The starting design was a 118-residue nanobody against bacterial 30S ribosomal protein S17. No structure or binding effect described here was measured; all were predicted.

Target sequence: MAAEIIVEKGIVLKAQEGRVVVGVKRMVRGSFGRITVRTTKLYADDSRRISSVGDTVVVRFTHPISSSKRWRLVEVVTKVGTAVGGAQNA

Starting nanobody: QVQLQESGGGLVQAGGSLRLSCAGSGRSLSDYHMAWFRQAPGKEREFVSSIDWDDGSTVYRDSVKGRFTIARDNAANAVYLQMNSLKPEDTAVYYCAAFDEYEFSWYWGQGTQVTVSS

A model of the two together, with the target as the first chain:
Amino acid sequence: MAAEIIVEKGIVLKAQEGRVVVGVKRMVRGSFGRITVRTTKLYADDSRRISSVGDTVVVRFTHPISSSKRWRLVEVVTKVGTAVGGAQNA
Amino acid sequence: QVQLQESGGGLVQAGGSLRLSCAGSGRSLSDYHMAWFRQAPGKEREFVSSIDWDDGSTVYRDSVKGRFTIARDNAANAVYLQMNSLKPEDTAVYYCAAFDEYEFSWYWGQGTQVTVSS
């Protein structure tokens, strides 16, 4: 049996000491088909310290043999600072 | 929809202090992950500090730890950045930002200029 690879894409909300909190967008269908957005927080390792708050990143769920389950940051997709100051409603 | 307005920037001599304010309207800032960023001319915008809506935990860029303090005042619907022991390298436009979970994006204020002279 092959283990499933689970990845998520989200925005770094906190980054400290080689650990990150990543917000992941969820679209949830409610009553009468209405779509709402929720943010799920994932707690991930970034021991290489390649990300910063505001970056868009990919995290991968890891399932080591020792039964510890955790997320690991594997890629920075977009650095913060390329979309700041003009594209958002205020 | 949240709207953010920064204030408190200005010119200060090295070693001085400033307190930046970020006033929110439209929504309570206590529901947001709030952050301060800064951008110096010719450089990328960089993270300075954040305060989580969930547990109130704070994070600081290493170069400002011990000098800057982020705080939230829910009664005033505001977030503050107390900046002490300012250095010329702290010169930048400082931006307040709120992460909007419904739009899955950051909302930004207009920025406030901080200039630290030697």

Residues are numbered sequentially along each chain, not by an antibody scheme. The nanobody lay across the target's strands, with CDR3 residues Phe99 and Phe104 covering target Ile11 and its neighbors, and the backbone of Glu101 hydrogen-bonded to target Thr39. His33 in CDR1 bonded to the backbone of target Leu13, while Asp52 and Asp54 in CDR2 formed salt bridges with target Lys41. Framework residues Phe37, Phe47 and Trp108, along with Trp106 in CDR3, covered the area around target Val53 and Val80.

Each round mutated the parent, meaning the best design so far, and was compared with it.

## Round 1

E101T, in CDR3, was predicted to bind better. Glu101 had held target Thr39 through its backbone alone. Threonine kept that bond, added a backbone-to-backbone one and nestled against Thr39, while binder Trp53 gained contact with target Leu13 and Lys41. The branched side chain, which favors an extended backbone, may have suited pairing with the target strand. This became the parent.

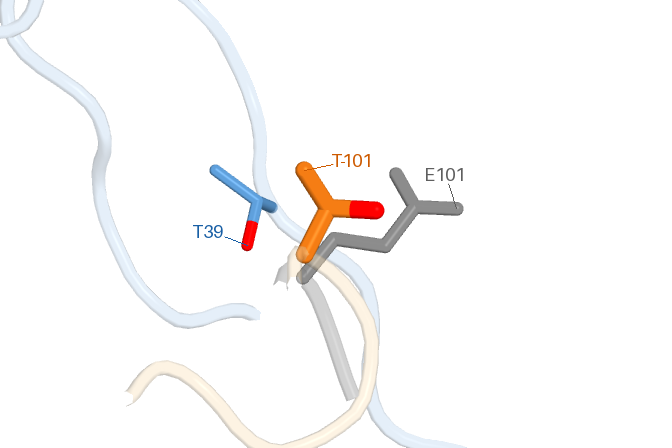
E101T beside target Thr39, with the old side chain gray, the new one orange and target residues blue. Here and below, any dashes link polar atoms that lie close in one sampled model; the description keeps to bonds found in a majority of the models.

## Round 2

With D52E and D55W in CDR2 and F104L in CDR3, the nanobody was far less likely to bind, by the model. Both aspartates had paired with target Lys14, Asp52 also with Lys41, and Phe104 had covered target Ile11, Gly23, Val24, Lys25 and Thr39. The variant could not be placed reliably, so neither the altered charges nor the lost ring could be singled out.

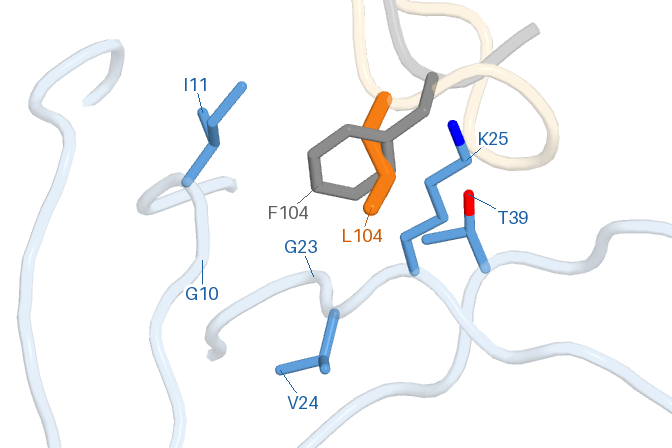
F104L overlaid on the parent's pose, near target Ile11, Gly23, Val24 and Lys25.

## Round 3

F104W alone was predicted to be deleterious. Tryptophan touched the same target residues as phenylalanine, and binder Tyr102 gained target Val37. However, binder His33 and Asp52 lost contacts with target Lys14, and Phe37 left target Val53. In this parent, the larger ring may have been accommodated at a cost elsewhere.

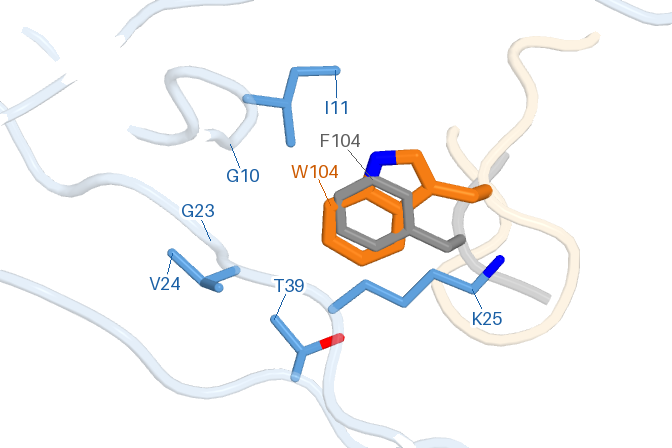
F104W with target Ile11, Gly23, Val24, Lys25 and Thr39.

## Round 4

The combination W53A, Y102D and F104Y underperformed in silico. Tyr104 added hydrogen bonds to the backbone of target Ile11 and Gly23. But alanine gave up the CDR2 tryptophan's hold on target Leu13 and Lys41, Asp102 only grazed target Val37 where tyrosine had leaned on Arg38, and binder His33 lost its bond to target Leu13. The new polar contacts apparently did not repay these losses.

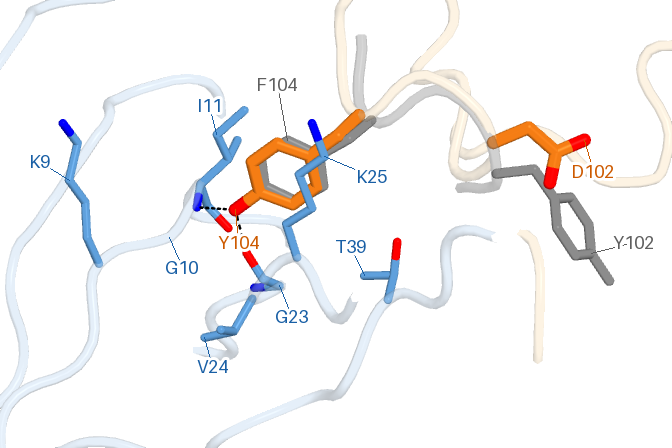
F104Y and Y102D, with target Ile11, Gly23, Val24 and Lys25.

## Round 5

F99Y, in CDR3, was predicted to be neutral. Phe99 had touched target Ile11, Leu13 and Thr39; tyrosine kept Ile11 and hydrogen-bonded to target Thr56. The nanobody moved, gaining CDR2 contacts with target Thr39 and Lys41 while His33 came away from target Leu13 and Lys14. Gains and losses seemed to cancel, and the parent was kept.

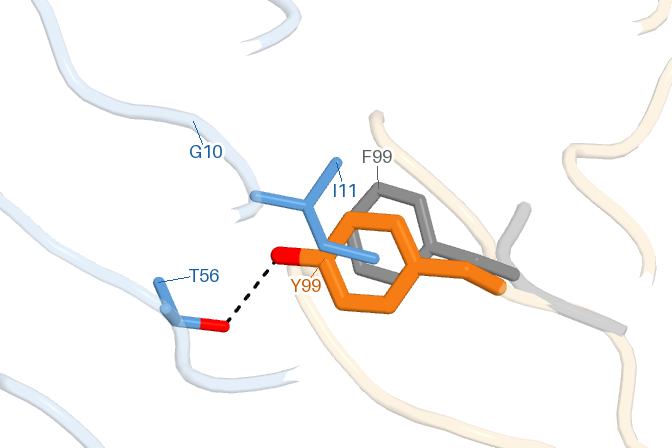
F99Y near target Ile11 and Thr56, with the parent overlaid on the new pose.

## Round 6

F99W was expected to give a weaker binder. Like tyrosine, tryptophan bonded to target Thr56 and kept Ile11, also touching Gly10. The nanobody again moved, losing His33's contacts with target Leu13 and Lys14 as Asp52 and Asp54 gained bonds to target Thr39. The contacts did not clearly explain the difference from tyrosine, though the extra bulk may have mattered.

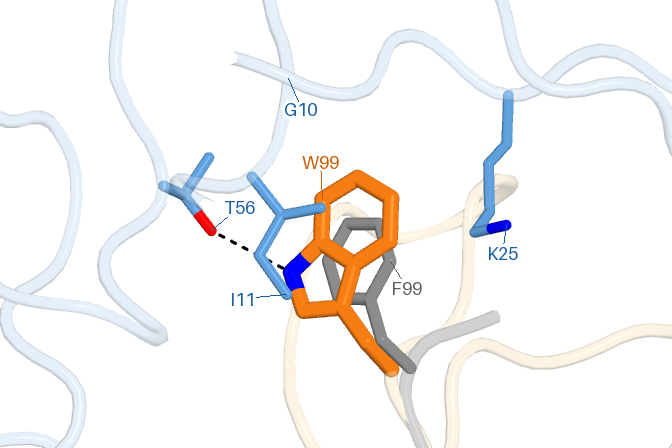
F99W near target Gly10, Ile11 and Thr56, with the parent overlaid on the new pose.

## Round 7

Together, S28T, T101K and S105E left predicted binding about the same. Positions 28 in CDR1 and 105 in CDR3 made no lasting contact before or after. Lys101 no longer rested against target Thr39 but retained the backbone bonds, which may explain why it was tolerated. The parent stayed.

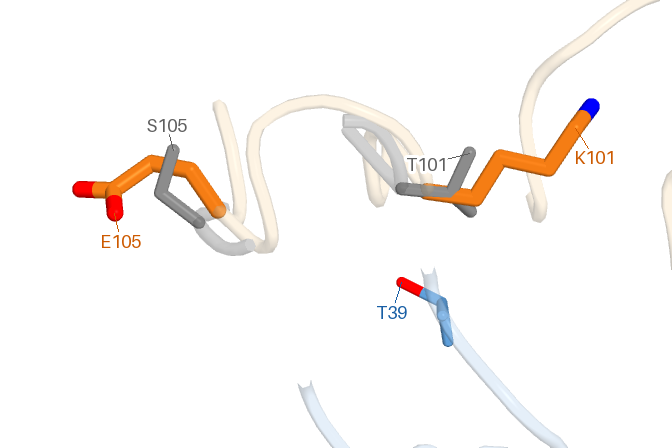
T101K and S105E, with target Thr39.

## Round 8

A variant carrying H33F, Y102L and F104W outperformed the parent in silico. Phe33 gave up histidine's backbone bond to target Leu13 and its contact with Lys14, lying instead against Leu13 and Val53. Leu102 met target Val37 in place of Arg38, and Trp104 covered target Ile11, Gly23, Val24 and Lys25. As the nanobody resettled, Trp53 gained target Thr39 and Trp106 gained target Val80, while Asp52 released target Lys14.

Since F104W alone had been unfavorable, the gain probably depended on one or both of the other mutations, each of which matched a nonpolar side chain to nonpolar target surface. All three were carried forward.

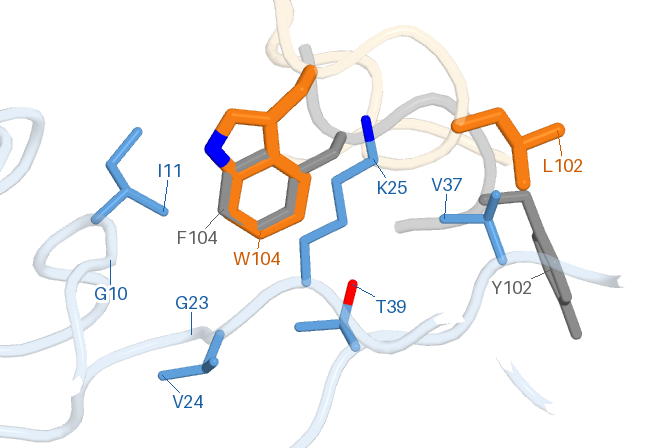
F104W and Y102L, with target Ile11, Gly23, Val24, Lys25 and Val37.

## Round 9

F99L made the nanobody less likely to bind, by the model. Leucine still touched target Ile11, but binder Trp106 lost target Val80. Alongside the tyrosine and tryptophan results, this suggested that position 99 suited a flat ring of about phenylalanine's size.

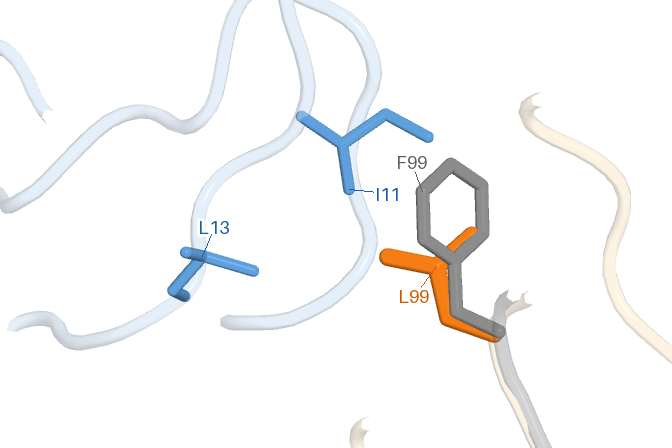
F99L beside target Ile11 and Leu13.

## Round 10

D54S, F99L and Y107F were predicted to be strongly deleterious as a set. No dependable complex emerged. Serine could not replace Asp54's salt bridge to target Lys41, which may have compounded the cost of Leu99. Tyr107, in CDR3, had only brushed target Asn89.

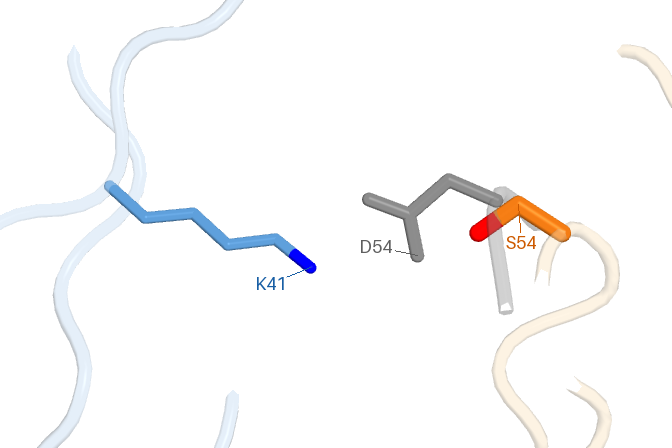
D54S overlaid on the parent's pose, near target Lys41.

## Round 11

E103S was expected to make a binder of similar strength. Neither side chain engaged the target from this CDR3 position, so the charge appeared dispensable. The mutation was not retained.

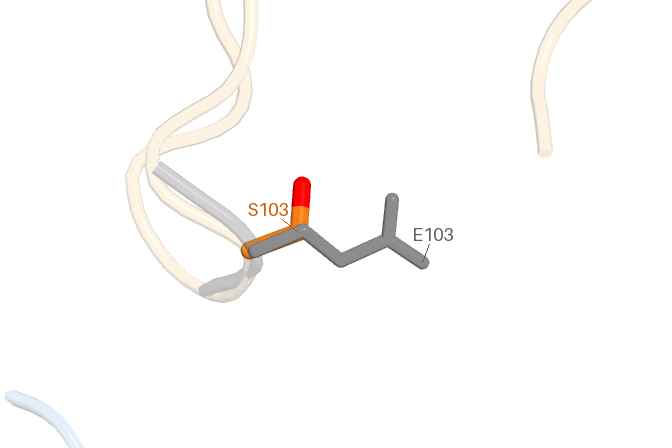
E103S, with no target residue close enough to be drawn.

## Round 12

The CDR2 mutations W53Y, D54S and V59I were predicted to bind much worse. Trp53 had spanned target Leu13, Thr39 and Lys41, and Asp54 had paired with Lys41; neither replacement held on. The nanobody shifted, although Ile59 kept valine's contact with target Lys14. Losing both the large ring and the charge around that Lys41 site was a plausible cause.

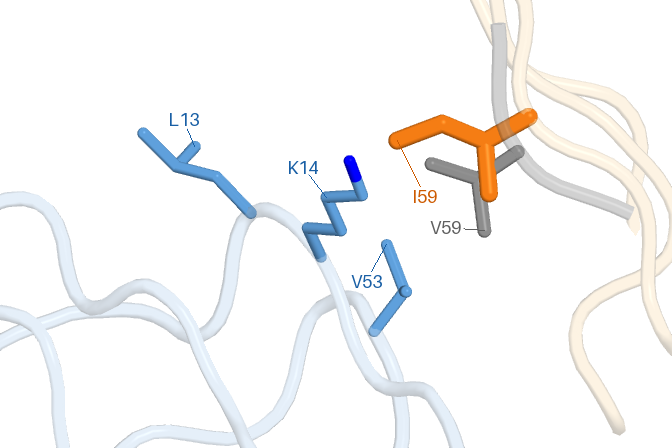
V59I with target Leu13, Lys14 and Val53.

## Round 13

With S28T, F33H and L102Y, the design was expected to be a far weaker binder. His33 regained its backbone bond to target Leu13 but lacked phenylalanine's contact with Val53. Tyr102 still touched target Val37, and Thr28 stayed clear of the target. Apart from Thr28, this recreated the round 3 variant, supporting the idea that Trp104 needed Phe33, Leu102 or both.

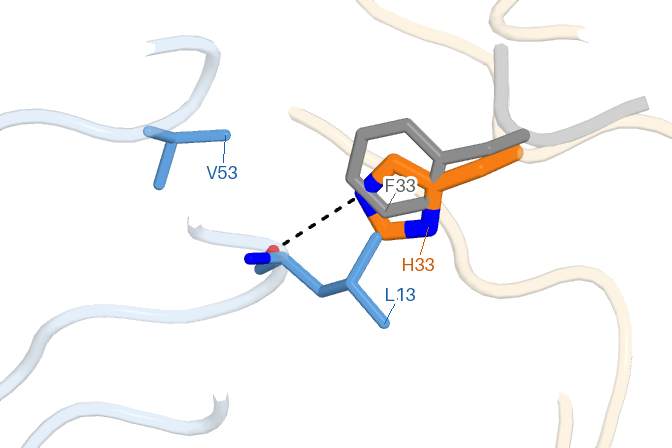
F33H beside target Leu13 and Val53.

## Round 14

T101E, W104F and W106F, all in CDR3, underperformed by a wide margin in silico. Glu101 hydrogen-bonded to target Thr39, which threonine only skimmed in this parent, and Phe104 covered much the same patch as tryptophan. Phe106, however, kept only target Gly54, losing Ile11 and Val80. The nanobody moved, with CDR2 regaining bonds to target Lys14 while Trp53 lost target Thr39. Reduced nonpolar coverage may have outweighed the added polar bonds.

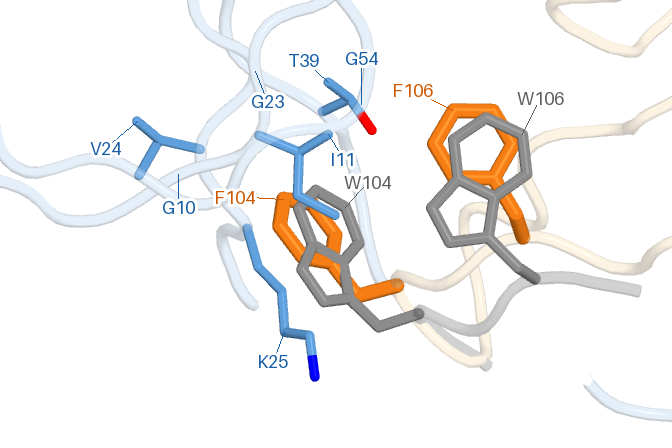
W104F and W106F, with target Ile11, Gly23, Val24, Lys25 and Gly54.

## Round 15

S50W, W104Y and W106M left the nanobody much less likely to bind, by the model, and its position on the target was uncertain. The mutations removed both CDR3 tryptophans from around target Ile11 and put a bulky ring in CDR2 where Ser50 had just reached target Leu13 and Val53. Lost coverage, crowding or both could have been responsible.

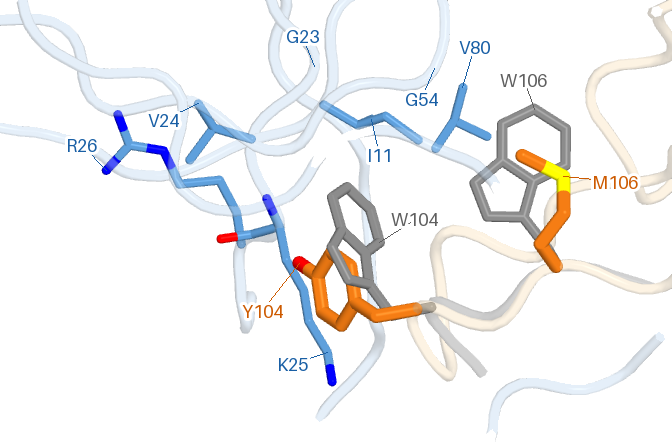
W104Y and W106M overlaid on the parent's pose, near target Ile11, Lys25, Gly54 and Val80.

## Round 16

For S50R, D54E and Y107E, the predicted effect was severely deleterious. Arg50 lay against target Leu13 and bonded to its backbone, but the nanobody shifted, pulling Phe33 off target Val53 and Trp53 off target Leu13 and Thr39. Glu54 lost the bridge to target Lys41 despite keeping its charge, and Glu107 made no contact. The long arginine may have displaced the neighboring rings.

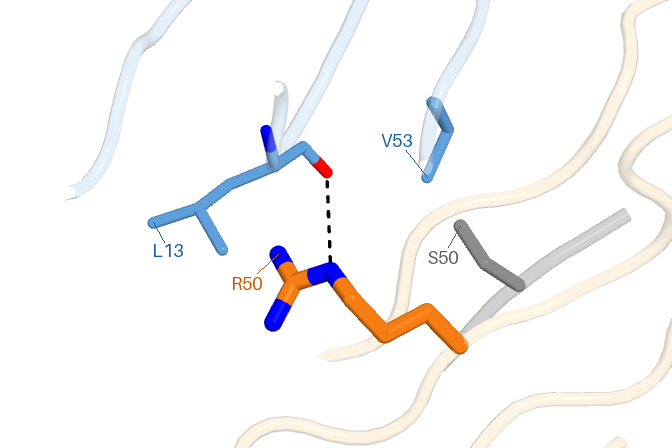
S50R beside target Leu13 and Val53.

## Round 17

The CDR2 variant D52Y, W53F and V59Y was predicted to bind worse. Tyr52 traded a salt bridge to target Lys41 for contact with Leu13 and Lys41. Tyr59 kept target Lys14, reached Val53 and bonded to the backbone of Ala15. Phe53, however, lost tryptophan's grip, as alanine and tyrosine had, and the added rings apparently did not compensate.

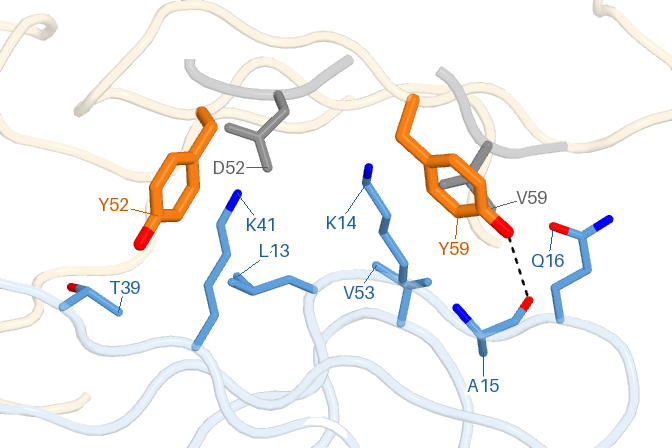
V59Y and D52Y, with target Leu13, Lys14, Ala15, Lys41 and Val53.

## Round 18

T101R was expected to yield a stronger binder. Thr101 had only lightly touched target Val37 and Thr39, whereas arginine hydrogen-bonded to Thr39. Its reach may have helped restore a link that had loosened in this parent. The mutation was kept.

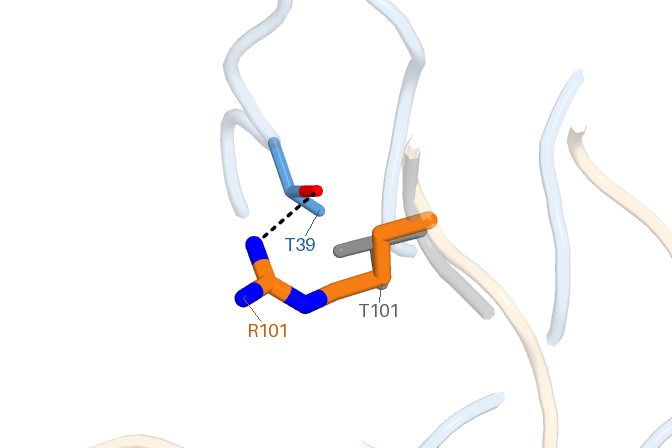
T101R beside target Thr39.

## The final design

The round 18 variant was the best overall, differing from the start by H33F, E101R, Y102L and F104W. It was predicted to bind far better than the starting nanobody, with a confidently modelled interface.

Final nanobody: QVQLQESGGGLVQAGGSLRLSCAGSGRSLSDYFMAWFRQAPGKEREFVSSIDWDDGSTVYRDSVKGRFTIARDNAANAVYLQMNSLKPEDTAVYYCAAFDRLEWSWYWGQGTQVTVSS

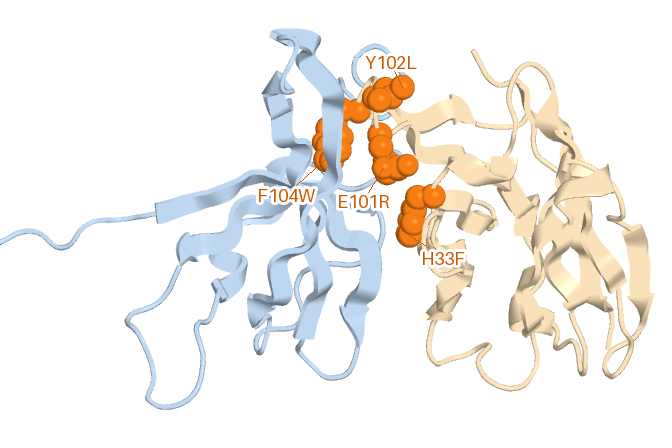
The final complex, with the target pale blue, the binder pale orange and side chains that differ from the start as orange spheres.

## What this target wants

The predictions favored broad nonpolar coverage of the target's strands. Binder Phe99, Trp104 and Trp106 surrounded target Ile11, with Trp104 extending over Gly23, Val24 and Lys25, and Trp106 toward Gly54 and Val80. Position 99 preferred phenylalanine or tyrosine to leucine or tryptophan. Trp104 was favored only alongside Phe33, on target Leu13 and Val53, and Leu102, on target Val37. Framework Phe37, Phe47 and Trp108 completed the cover of target Val53 and Val80.

Two polar anchors accompanied this surface. Target Thr39 took a hydrogen bond from position 101, where threonine was predicted to improve on glutamate and arginine later on threonine. Target Lys41 paired with binder Asp52 and Asp54, with Trp53 lying against it. Salt bridges to target Lys14 appeared expendable, and binder positions 28, 103 and 105 offered little.

The predictions argued against shrinking Trp53 or Trp106, replacing Asp52 or Asp54, and putting bulk at position 50, although each was tested only in combination. Above all, they disfavored gaining a hydrogen bond at the expense of the aromatic contacts.